# Side-chain changes in a minibinder against a DUF86 domain-containing protein

The starting design is a 68-residue minibinder that lies against a largely helical face of a DUF86 domain-containing protein from Mycoplasmopsis fermentans.

Target sequence: MKERMKYLNIKIQEKMNHIHYLTGTVVHSVQKLEYRLTYLITLKKTIDEYEKKGKFKHNLFLKVVLEASSEAQKIFRSLYENTFGNLSQKAYQNGILSKNEHLELSKVVEDRNELIHFFFKDIEFKQTDDQLALYLDERINFLEDLFSRTRRWYEIIKNKIKKLEK

Starting binder sequence: MTKKEKLKKEIRRLFIQLIIANFDLLLNEDNGSPDEIINKLRERVKELIIKASKAYKEYDKAEEEEKQ

A model of the two together, with the target as the first chain:
Amino acid sequence: MKERMKYLNIKIQEKMNHIHYLTGTVVHSVQKLEYRLTYLITLKKTIDEYEKKGKFKHNLFLKVVLEASSEAQKIFRSLYENTFGNLSQKAYQNGILSKNEHLELSKVVEDRNELIHFFFKDIEFKQTDDQLALYLDERINFLEDLFSRTRRWYEIIKNKIKKLEK
Amino acid sequence: MTKKEKLKKEIRRLFIQLIIANFDLLLNEDNGSPDEIINKLRERVKELIIKASKAYKEYDKAEEEEKQ
């Protein structure tokens, strides 16, 4: 009896330790994605503004570069306090994301919000160790899937930044 | 496409690259990045300024030839 209880406790503790590790990894990856998305929105807005105004003239070359870079800093700072969801919407509004891309990124935003606010909302309803173990396995799968999609989106945004220079 | 039009397109590309590079420099200075990183960004900005200045000189020459 005591040895069986210890064995079940060890397995559940191992799953919880893995969840703690994965949660930290996912949160960090989402923060990197948010920063890179903010960077992309900033540059897109700045480039479009200065291109539209015809600011790419020879005799004002250095002045325009310094002005545009300073404006980009202001835009970047103004976006810092936006939620991940607001950043996703702004990226769509500025032509960075297609409709399908916006829908897919919005699912990542929703799952990130679940991780932050509701991750263990159902844990108290798991009345047996077997039910708890299955629940923790599902939460591990949720984290692994979210991590995979976050890494994919980081690469998508990275490639969109690269295209600005073309 | 004319020589002038090709140069204008290249100048636009260089302007965008320079805005990005100088913005990267400003962000890294604000964040207190290591001197090695800041120096590399300064050299890239400097390189792009030189390239853009050269492209503008070629553009002015092409425009003057068009008037003659």
């Amino acid at each position: 009896m005591k040895e069986r209880m210890k064995y079940l406790n060890i397995k559940i503790q191992e799953k919880m330790n893995h969840i703690h590790y994965l949660t930290g990894t996912v949160v960090h990856s989402v923060q990197k994605l948010e920063y890179r998305l903010t960077y992309l929105i900033t540059l897109k807005k700045t480039i479009d503004e200065y291109e539209k105004k015809g600011k790419f003239k020879h005799n004002l070359f250095l002045k325009v570069v310094l002005e545009a870079s300073s404006e980009a800093q202001k835009i970047f700072r103004s976006l810092y306090e936006n939620t991940f969801g607001n950043l996703s919407q702004k990226a769509y509004q500025n032509g960075i994301l297609s409709k399908n891309e916006h829908l897919e990124l919005s699912k990542v935003v929703e799952d990130r919000n679940e991780l932050i606010h509701f991750f263990f909302k159902d844990i108290e309803f798991k009345q047996t160790d077997d039910q708890l173990a299955l629940y923790l396995d599902e939460r591990i799968n949720f984290l692994e899937d979210l991590f995979s999609r976050t890494r994919r989106w980081y690469e998508i945004i990275k490639n969109k930044i690269k295209k600005l220079e073309k | 496409m004319t020589k002038k039009e090709k140069l204008k397109k290249e100048i636009r590309r260089l302007f965008i690259q320079l805005i990005i590079a100088n913005f990267d420099l400003l962000l890294n200075e604000d964040n207190g990045s290591p001197d090695e990183i800041i120096n590399k960004l300064r050299e890239r900005v400097k390189e792009l300024i030189i390239k853009a200045s050269k492209a503008y000189k070629e553009y002015d020459k092409a425009e003057e030839e068009e008037k003659q």

The binder's first helix supplies most of the interface. At one end, Phe15 and Leu18 pack around target Phe61; further along, Phe23 sits among target Tyr39, Thr42, Leu43, Ala72, Gln73 and Phe76. The second helix adds Ile49, Ala52 and Tyr56 near target His58, Phe61 and Leu62. All structures and binding outcomes here are computed, with no affinity measurement behind them.

Each trial modifies the best design so far, the incumbent, and is compared with it. Residues belong to the binder unless assigned to the target.

## Trial 1

Changing Phe15 to Trp, Asp30 to Trp and Ile49 to Asp leaves predicted affinity about the same, and the incumbent stays. Trp15 gives up target Val64 but reaches target Tyr50 and Glu51. Trp30 trades a hydrogen bond to target Gln73 and a salt bridge with target Arg77 for packing, while Asp49 only grazes target Leu62. Gains and losses may cancel.

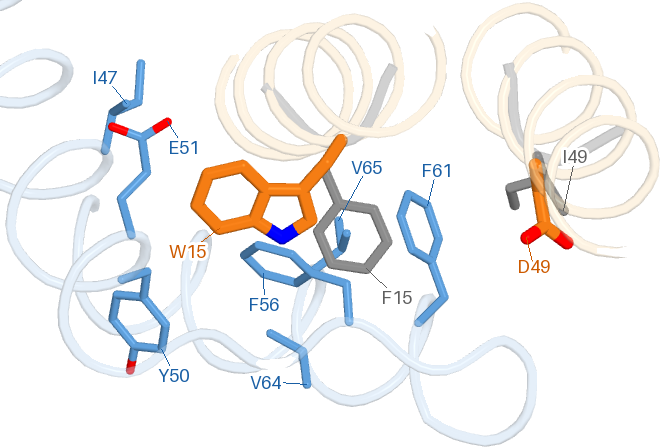
Phe15 to Trp and Ile49 to Asp near target Tyr50, Phe56 and Phe61, with old side chains gray, new ones orange and target residues blue. The close-ups each come from a single predicted structure, whose polar contacts are dashed; the text follows the consensus of the predictions, so the two can differ.

## Trial 2

With Phe15 to Ser, Ile19 to Val, Ile20 to Glu and Ile49 to Val, predicted affinity decreases sharply. No reliable binding arrangement emerges, so explanations are tentative. Glu20 would put a negative charge where isoleucine packed against target Leu43 and Glu165, a plausible mismatch with both.

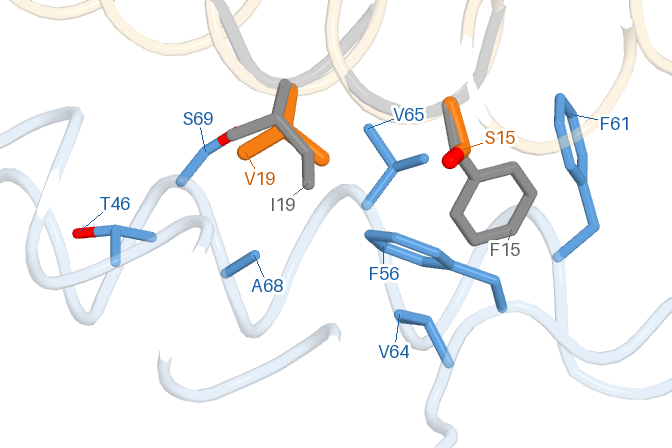
Phe15 to Ser and Ile19 to Val, overlaid on the earlier pose, near target Phe61 and Ala68.

## Trial 3

Asn22 to Leu, Phe23 to Leu, Asp24 to Leu and Asp30 to Tyr together make the modelled interaction much weaker. Leu23 no longer reaches target Leu43, Gln73 or Phe76. The leucines at 22 and 24 cannot keep the hydrogen bonds to target Ser69 and Tyr39, and Tyr30 finds no stable partner. Lost packing and lost polar contacts probably both contribute.

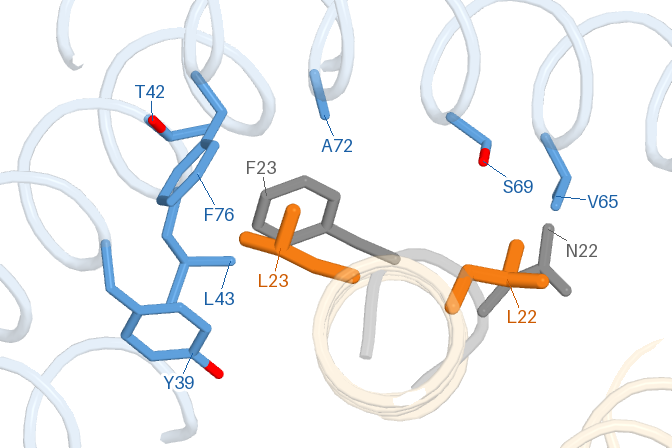
Phe23 to Leu and Asn22 to Leu near target Tyr39, Ser69 and Phe76.

## Trial 4

The predicted effect of Phe15 to Leu, Ile20 to Thr and Asn22 to Ile is strongly negative. Leu15 loses target Val64, the smaller, more polar Thr20 only brushes target Leu43, and Ile22 touches target Ser69 without a hydrogen bond. Gln17 and Asp24 also lose packing, suggesting a looser fit along the first helix.

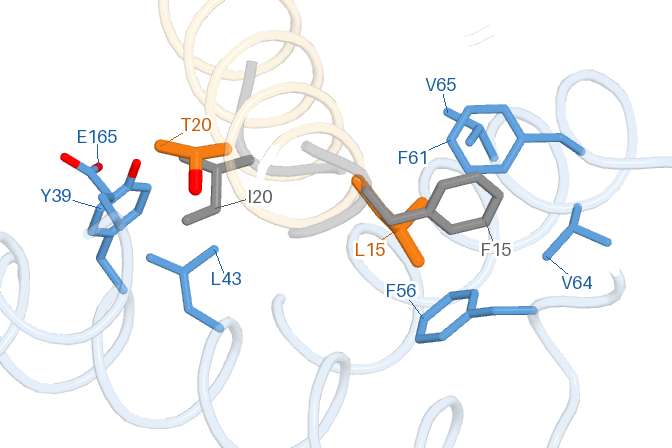
Phe15 to Leu and Ile20 to Thr near target Leu43, Phe61 and Glu165.

## Trial 5

After Phe15 to Tyr, Ile20 to Leu and Phe23 to Ile, predicted affinity is far lower. The binder shifts: Tyr15 now hydrogen-bonds to the backbone of target Thr46, Leu20 packs on target Tyr39 and Leu43, and Leu18 leaves target Phe61. Ile23 retains only target Tyr39 and Phe76, so its branched side chain appears to be a poor substitute for the flat ring.

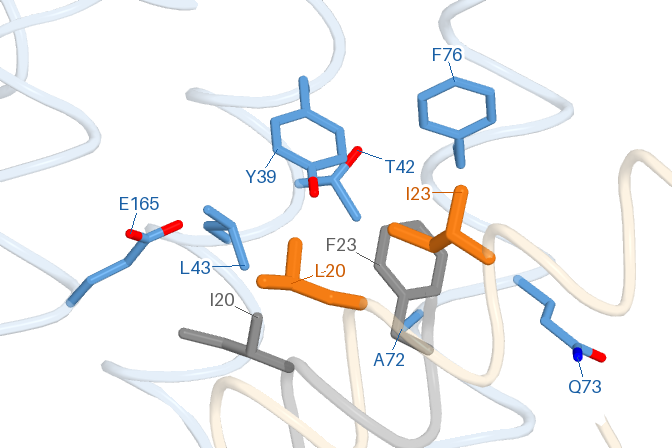
Phe23 to Ile and Ile20 to Leu near target Tyr39, Leu43 and Phe76.

## Trial 6

Phe15 to Tyr, Asn22 to Lys and Leu26 to Pro produce no appreciable change in predicted affinity, so the incumbent is retained. Tyr15 adds hydrogen bonds to the backbone of target Lys57 and Phe61. These may offset the losses: Lys22 leaves target Ser69 for Val65, Pro26 scarcely meets target Gln73, and Asp30 loses its salt bridge.

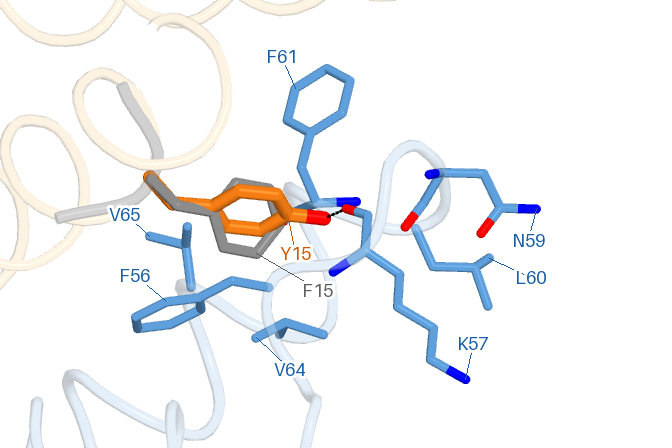
Phe15 to Tyr near target Phe56, Lys57 and Phe61.

## Trial 7

Asp30 to Met, Ile49 to Ala and Ala52 to Pro lower the predicted affinity. Uncharged Met30 rests on target Gln73 without the former polar bonds, and Ala49 falls short of target Leu62. Pro52 still meets target Phe61 but may strain the second helix. The salt bridge alone is an unlikely explanation, since trials 1 and 6 lose it without a net penalty.

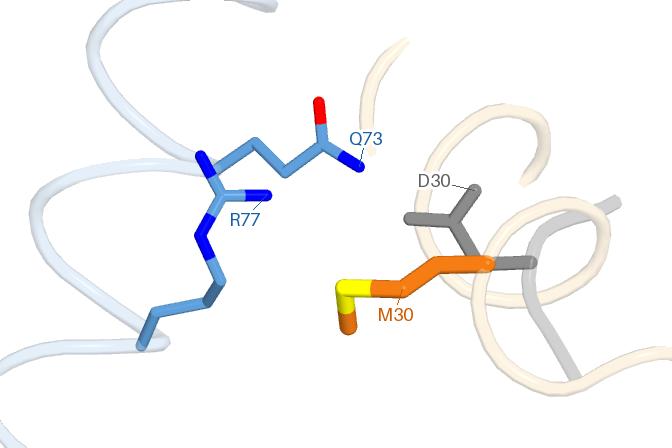
Asp30 to Met beside target Gln73 and Arg77.

## Trial 8

When Phe15 to Tyr, Ile16 to Phe, Asn22 to Thr and Tyr56 to Thr are combined, the modelled interaction gets much weaker. Tyr15 makes the backbone hydrogen bonds seen in trial 6, and Phe16 extends from target Ile47 to target Glu51 and Phe56. However, Thr22 loses the hydrogen bond to target Ser69 and the short Thr56 loses target Phe61, which may outweigh the added contacts.

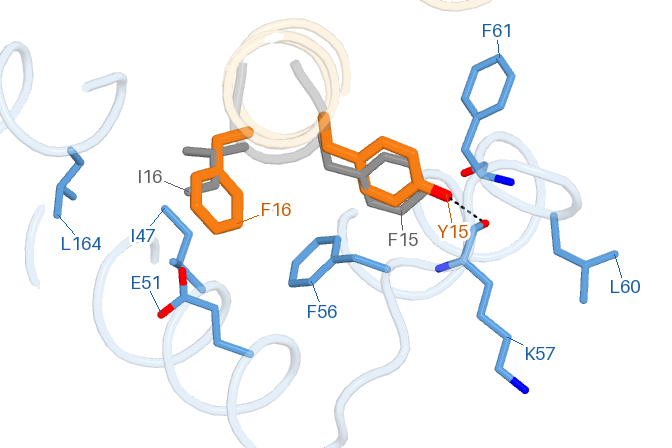
Phe15 to Tyr and Ile16 to Phe near target Ile47, Phe56 and Phe61.

## Trial 9

Leu18 to Ser, Phe23 to Val, Ile49 to Val and Asp60 to Pro cause a large decrease in predicted affinity. Val23 loses the target rings of Tyr39 and Phe76, and Ser18 offers little nonpolar surface to target Phe61 and Val65. Val49 hardly reaches target Leu62, and Pro60 has no steady partner. Reduced hydrophobic burial is a likely cause.

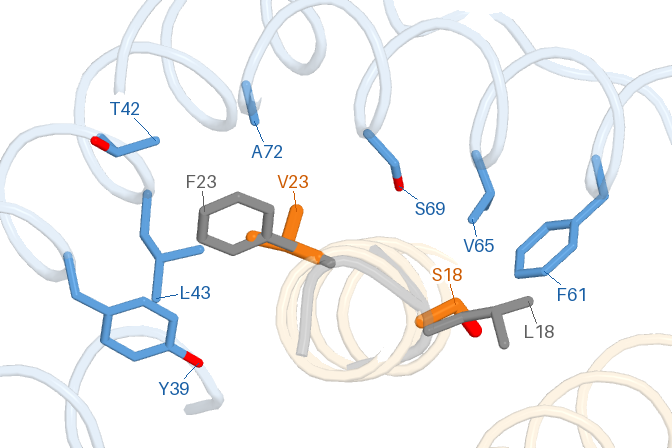
Phe23 to Val and Leu18 to Ser near target Tyr39, Phe61 and Val65.

## Trial 10

With Phe15 to Gly, Ile19 to Thr, Ile49 to Leu and Tyr56 to Phe, predicted affinity increases, and this variant becomes the incumbent. Gly15 makes only glancing contact, but Ile11 now reaches target Phe61 and Ile16 gains target Tyr50 and Glu51. Thr19 keeps target Ala68 and adds a hydrogen bond, involving backbone, with target Ser69. Binder Phe56 keeps the tyrosine's partners, while Leu49 only skims target Leu62.

Removing the ring at 15 may let the helix settle differently, although no change is tested alone. The gain comes despite losing the Arg12 salt bridge to target Glu51 and the packing on target Glu165.

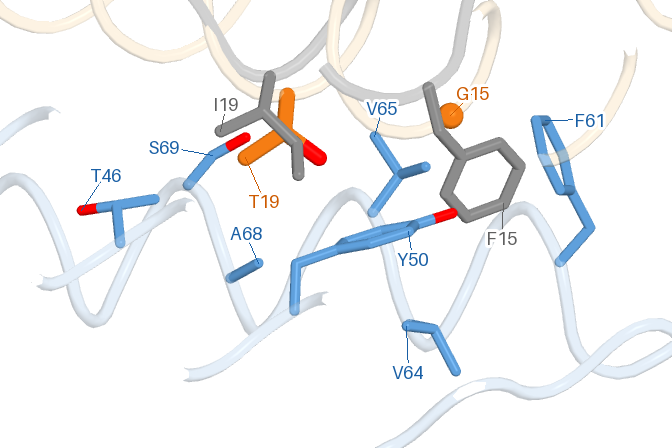
Ile19 to Thr and Phe15 to Gly near target Phe61, Ala68 and Ser69.

## Trial 11

Arg13 to Lys, Leu18 to Tyr, Leu49 to Phe and Phe56 to Tyr have a strongly negative predicted effect. Tyr18 leaves target Phe61 for Leu62, which Phe49 also packs against, so the new rings may crowd each other. Lys13 stays clear of the target and Tyr56 keeps the same partners. The Arg12 salt bridge returns without rescuing the variant.

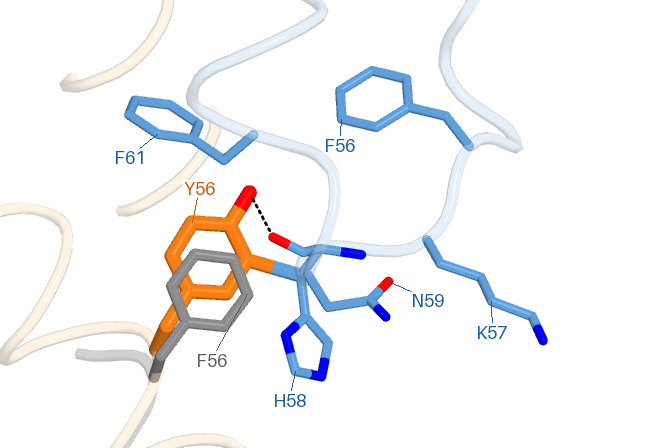
Binder Phe56 to Tyr near target His58 and Phe61.

## Trial 12

Predicted affinity is far lower with Phe23 to Leu, Leu26 to Met and Leu27 to His. The model cannot place this variant with confidence. The original residues cover the patch around target Gln73 and Phe76, so losing the ring at 23 while making position 27 more polar plausibly undermines this end of the interface.

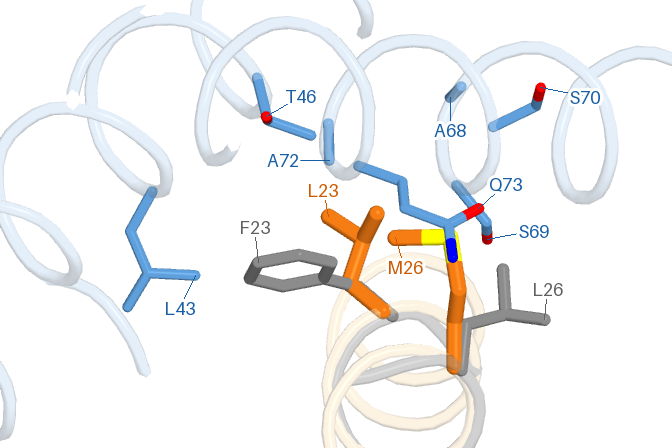
Phe23 to Leu and Leu26 to Met, overlaid on the earlier pose, near target Ser69, Ala72 and Gln73.

## Trial 13

Following Arg13 to Gln, Ile16 to Leu, Leu18 to Tyr and Asp24 to Glu, the modelled interaction gets weaker. Tyr18 again moves off target Phe61, and the longer Glu24 loses the hydrogen bond to target Tyr39. Leu16 gives up target Glu51 but gains a backbone hydrogen bond with target Tyr50, while Gln13 is peripheral. Side-chain shape and length seem to matter even when charge is conserved.

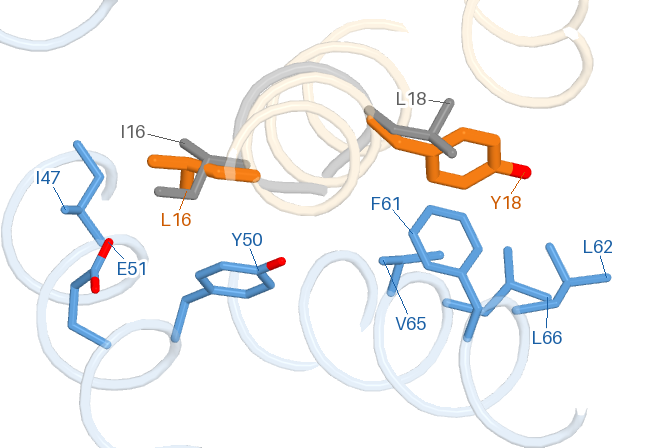
Ile16 to Leu and Leu18 to Tyr near target Tyr50, Phe61 and Leu62.

## Trial 14

Arg13 to Met, Leu18 to Lys and Phe23 to Met decrease predicted affinity greatly. The resulting pose is too uncertain to interpret. Lys18 would bring a charge to the nonpolar target Phe61 and Val65, and flexible Met23 would replace a rigid, broadly packed ring. Either seems a likelier cause than position 13, which had no steady contact.

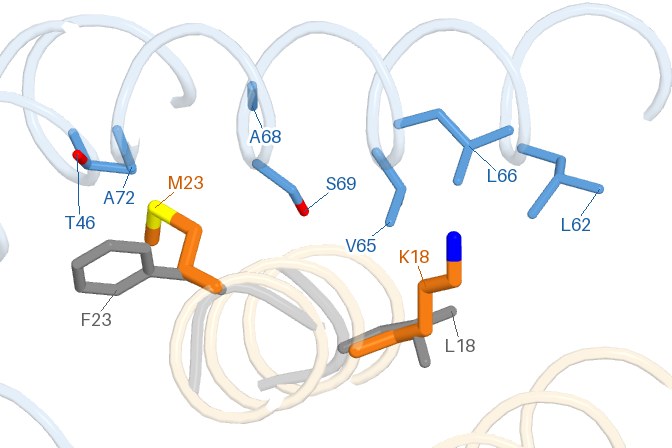
Phe23 to Met and Leu18 to Lys, overlaid on the earlier pose, near target Val65 and Ala72.

## Trial 15

Ser53 to Asp, Phe56 to Leu and Asp60 to Ala make the modelled interaction stronger, giving a new incumbent. Where serine had no steady contact, Asp53 hydrogen-bonds to target His58, a suitable partner for a carboxylate. Leu56 keeps target His58 and Phe61 and adds target Phe56, which Ile11 now also reaches. Ala60 stays off the target, and Thr19 exchanges its hydrogen bond with target Ser69 for packing. A closer fit to the target loop carrying Phe56 may explain the gain.

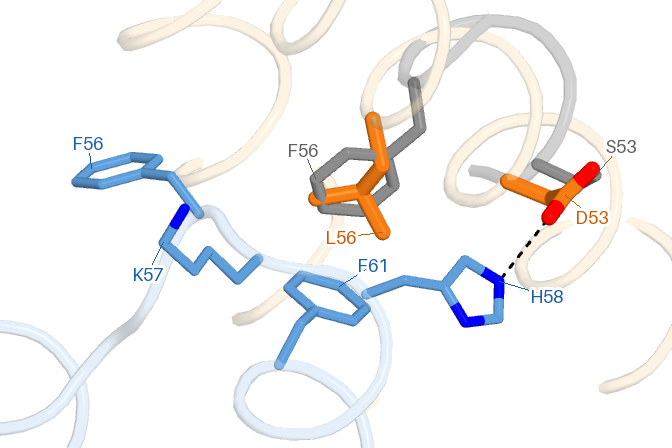
Binder Phe56 to Leu and Ser53 to Asp near target Phe56, His58 and Phe61.

## Trial 16

The changes Lys8 to Leu, Leu27 to Tyr and Leu49 to Phe leave predicted affinity much lower. Leu8 still packs on target Phe56, Tyr27 keeps target Phe76 and adds a hydrogen bond to target Tyr35, and Phe49 gains packing on target Leu62. These contacts do not account for the decline.

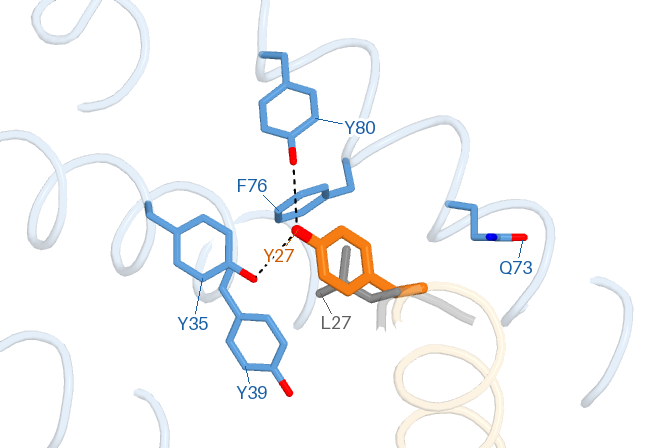
Leu27 to Tyr near target Tyr35 and Phe76.

## Trial 17

For Lys8 to Leu, Arg12 to Lys, Leu18 to Ala and Glu63 to Val, the predicted effect is negative. Ala18 loses target Phe61, Lys12 packs on target Tyr50, and Val63 stays off the interface. Leu8, Leu56 and Tyr59 all lose target Phe56, and Asp53 loses its hydrogen bond, suggesting a loosened hold on the loop region.

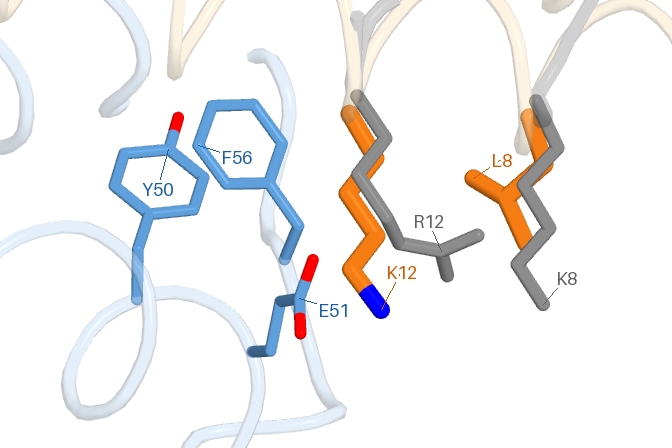
Arg12 to Lys and Lys8 to Leu near target Tyr50, Glu51 and Phe56.

## Trial 18

With Ile11 to Val, Leu27 to Phe and Leu56 to Met, predicted affinity decreases steeply. Val11 and Met56 both lose target Phe56, while Phe27 leaves target Phe76 for Tyr35. Packing thus appears to suffer at both ends of the interface, and a restored Arg12 salt bridge to target Glu51 does not compensate.

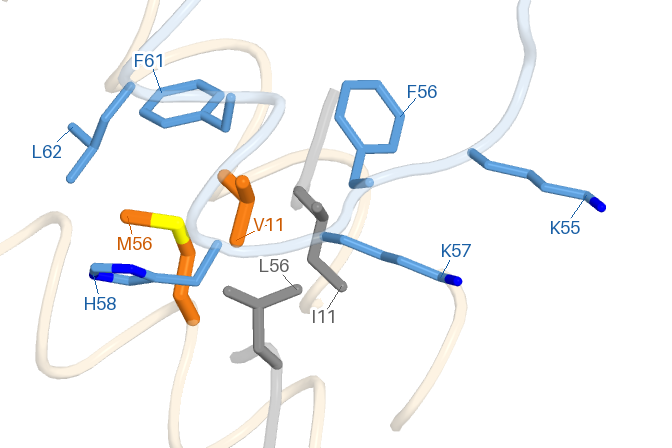
Leu56 to Met and Ile11 to Val near target Phe56, His58 and Phe61.

## The final design

The best design is that of trial 15, which also builds on trial 10. It differs from the start by Gly15, Thr19, Leu49, Asp53, Leu56 and Ala60. Its predicted affinity is far higher, and its interface is modelled with confidence.

Final binder sequence: MTKKEKLKKEIRRLGIQLTIANFDLLLNEDNGSPDEIINKLRERVKELLIKADKALKEYAKAEEEEKQ

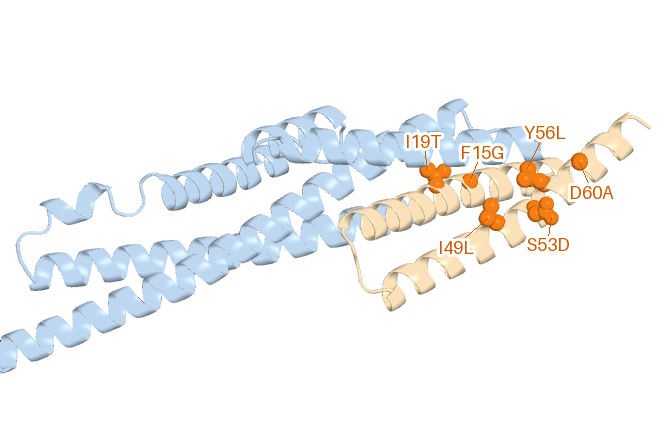
The final complex, with the target pale blue, the binder pale orange and side chains that differ from the start as orange spheres.

## What the target wants from a binder

The predictions favor a helix that covers two hydrophobic regions. Around target Tyr39, Leu43 and Phe76, they favor phenylalanine at 23, flanked by aliphatic Ile20 and Leu27. Around target Phe56 and Phe61, they favor Ile11, Leu18 and Leu56, with Lys8, Ala52 and Tyr59 completing the packing and Ile16 against target Ile47 and Tyr50. Position 15 need not be large: glycine serves alongside Thr19.

The favored polar contacts use short side chains: Asn22 with target Ser69, Asp24 with target Tyr39 and Asp53 with target His58. Asp30 pairs with target Gln73 and Arg77, although its salt bridge appears dispensable, as does that of Arg12.

The predictions argue against aliphatic replacements at 23, polar residues at 20, small, charged or aromatic residues at 18, and rings at 27 or 49. Because every trial combines changes, these preferences are inferences, best supported at positions 23 and 18, where every variant carrying a replacement has lower predicted affinity.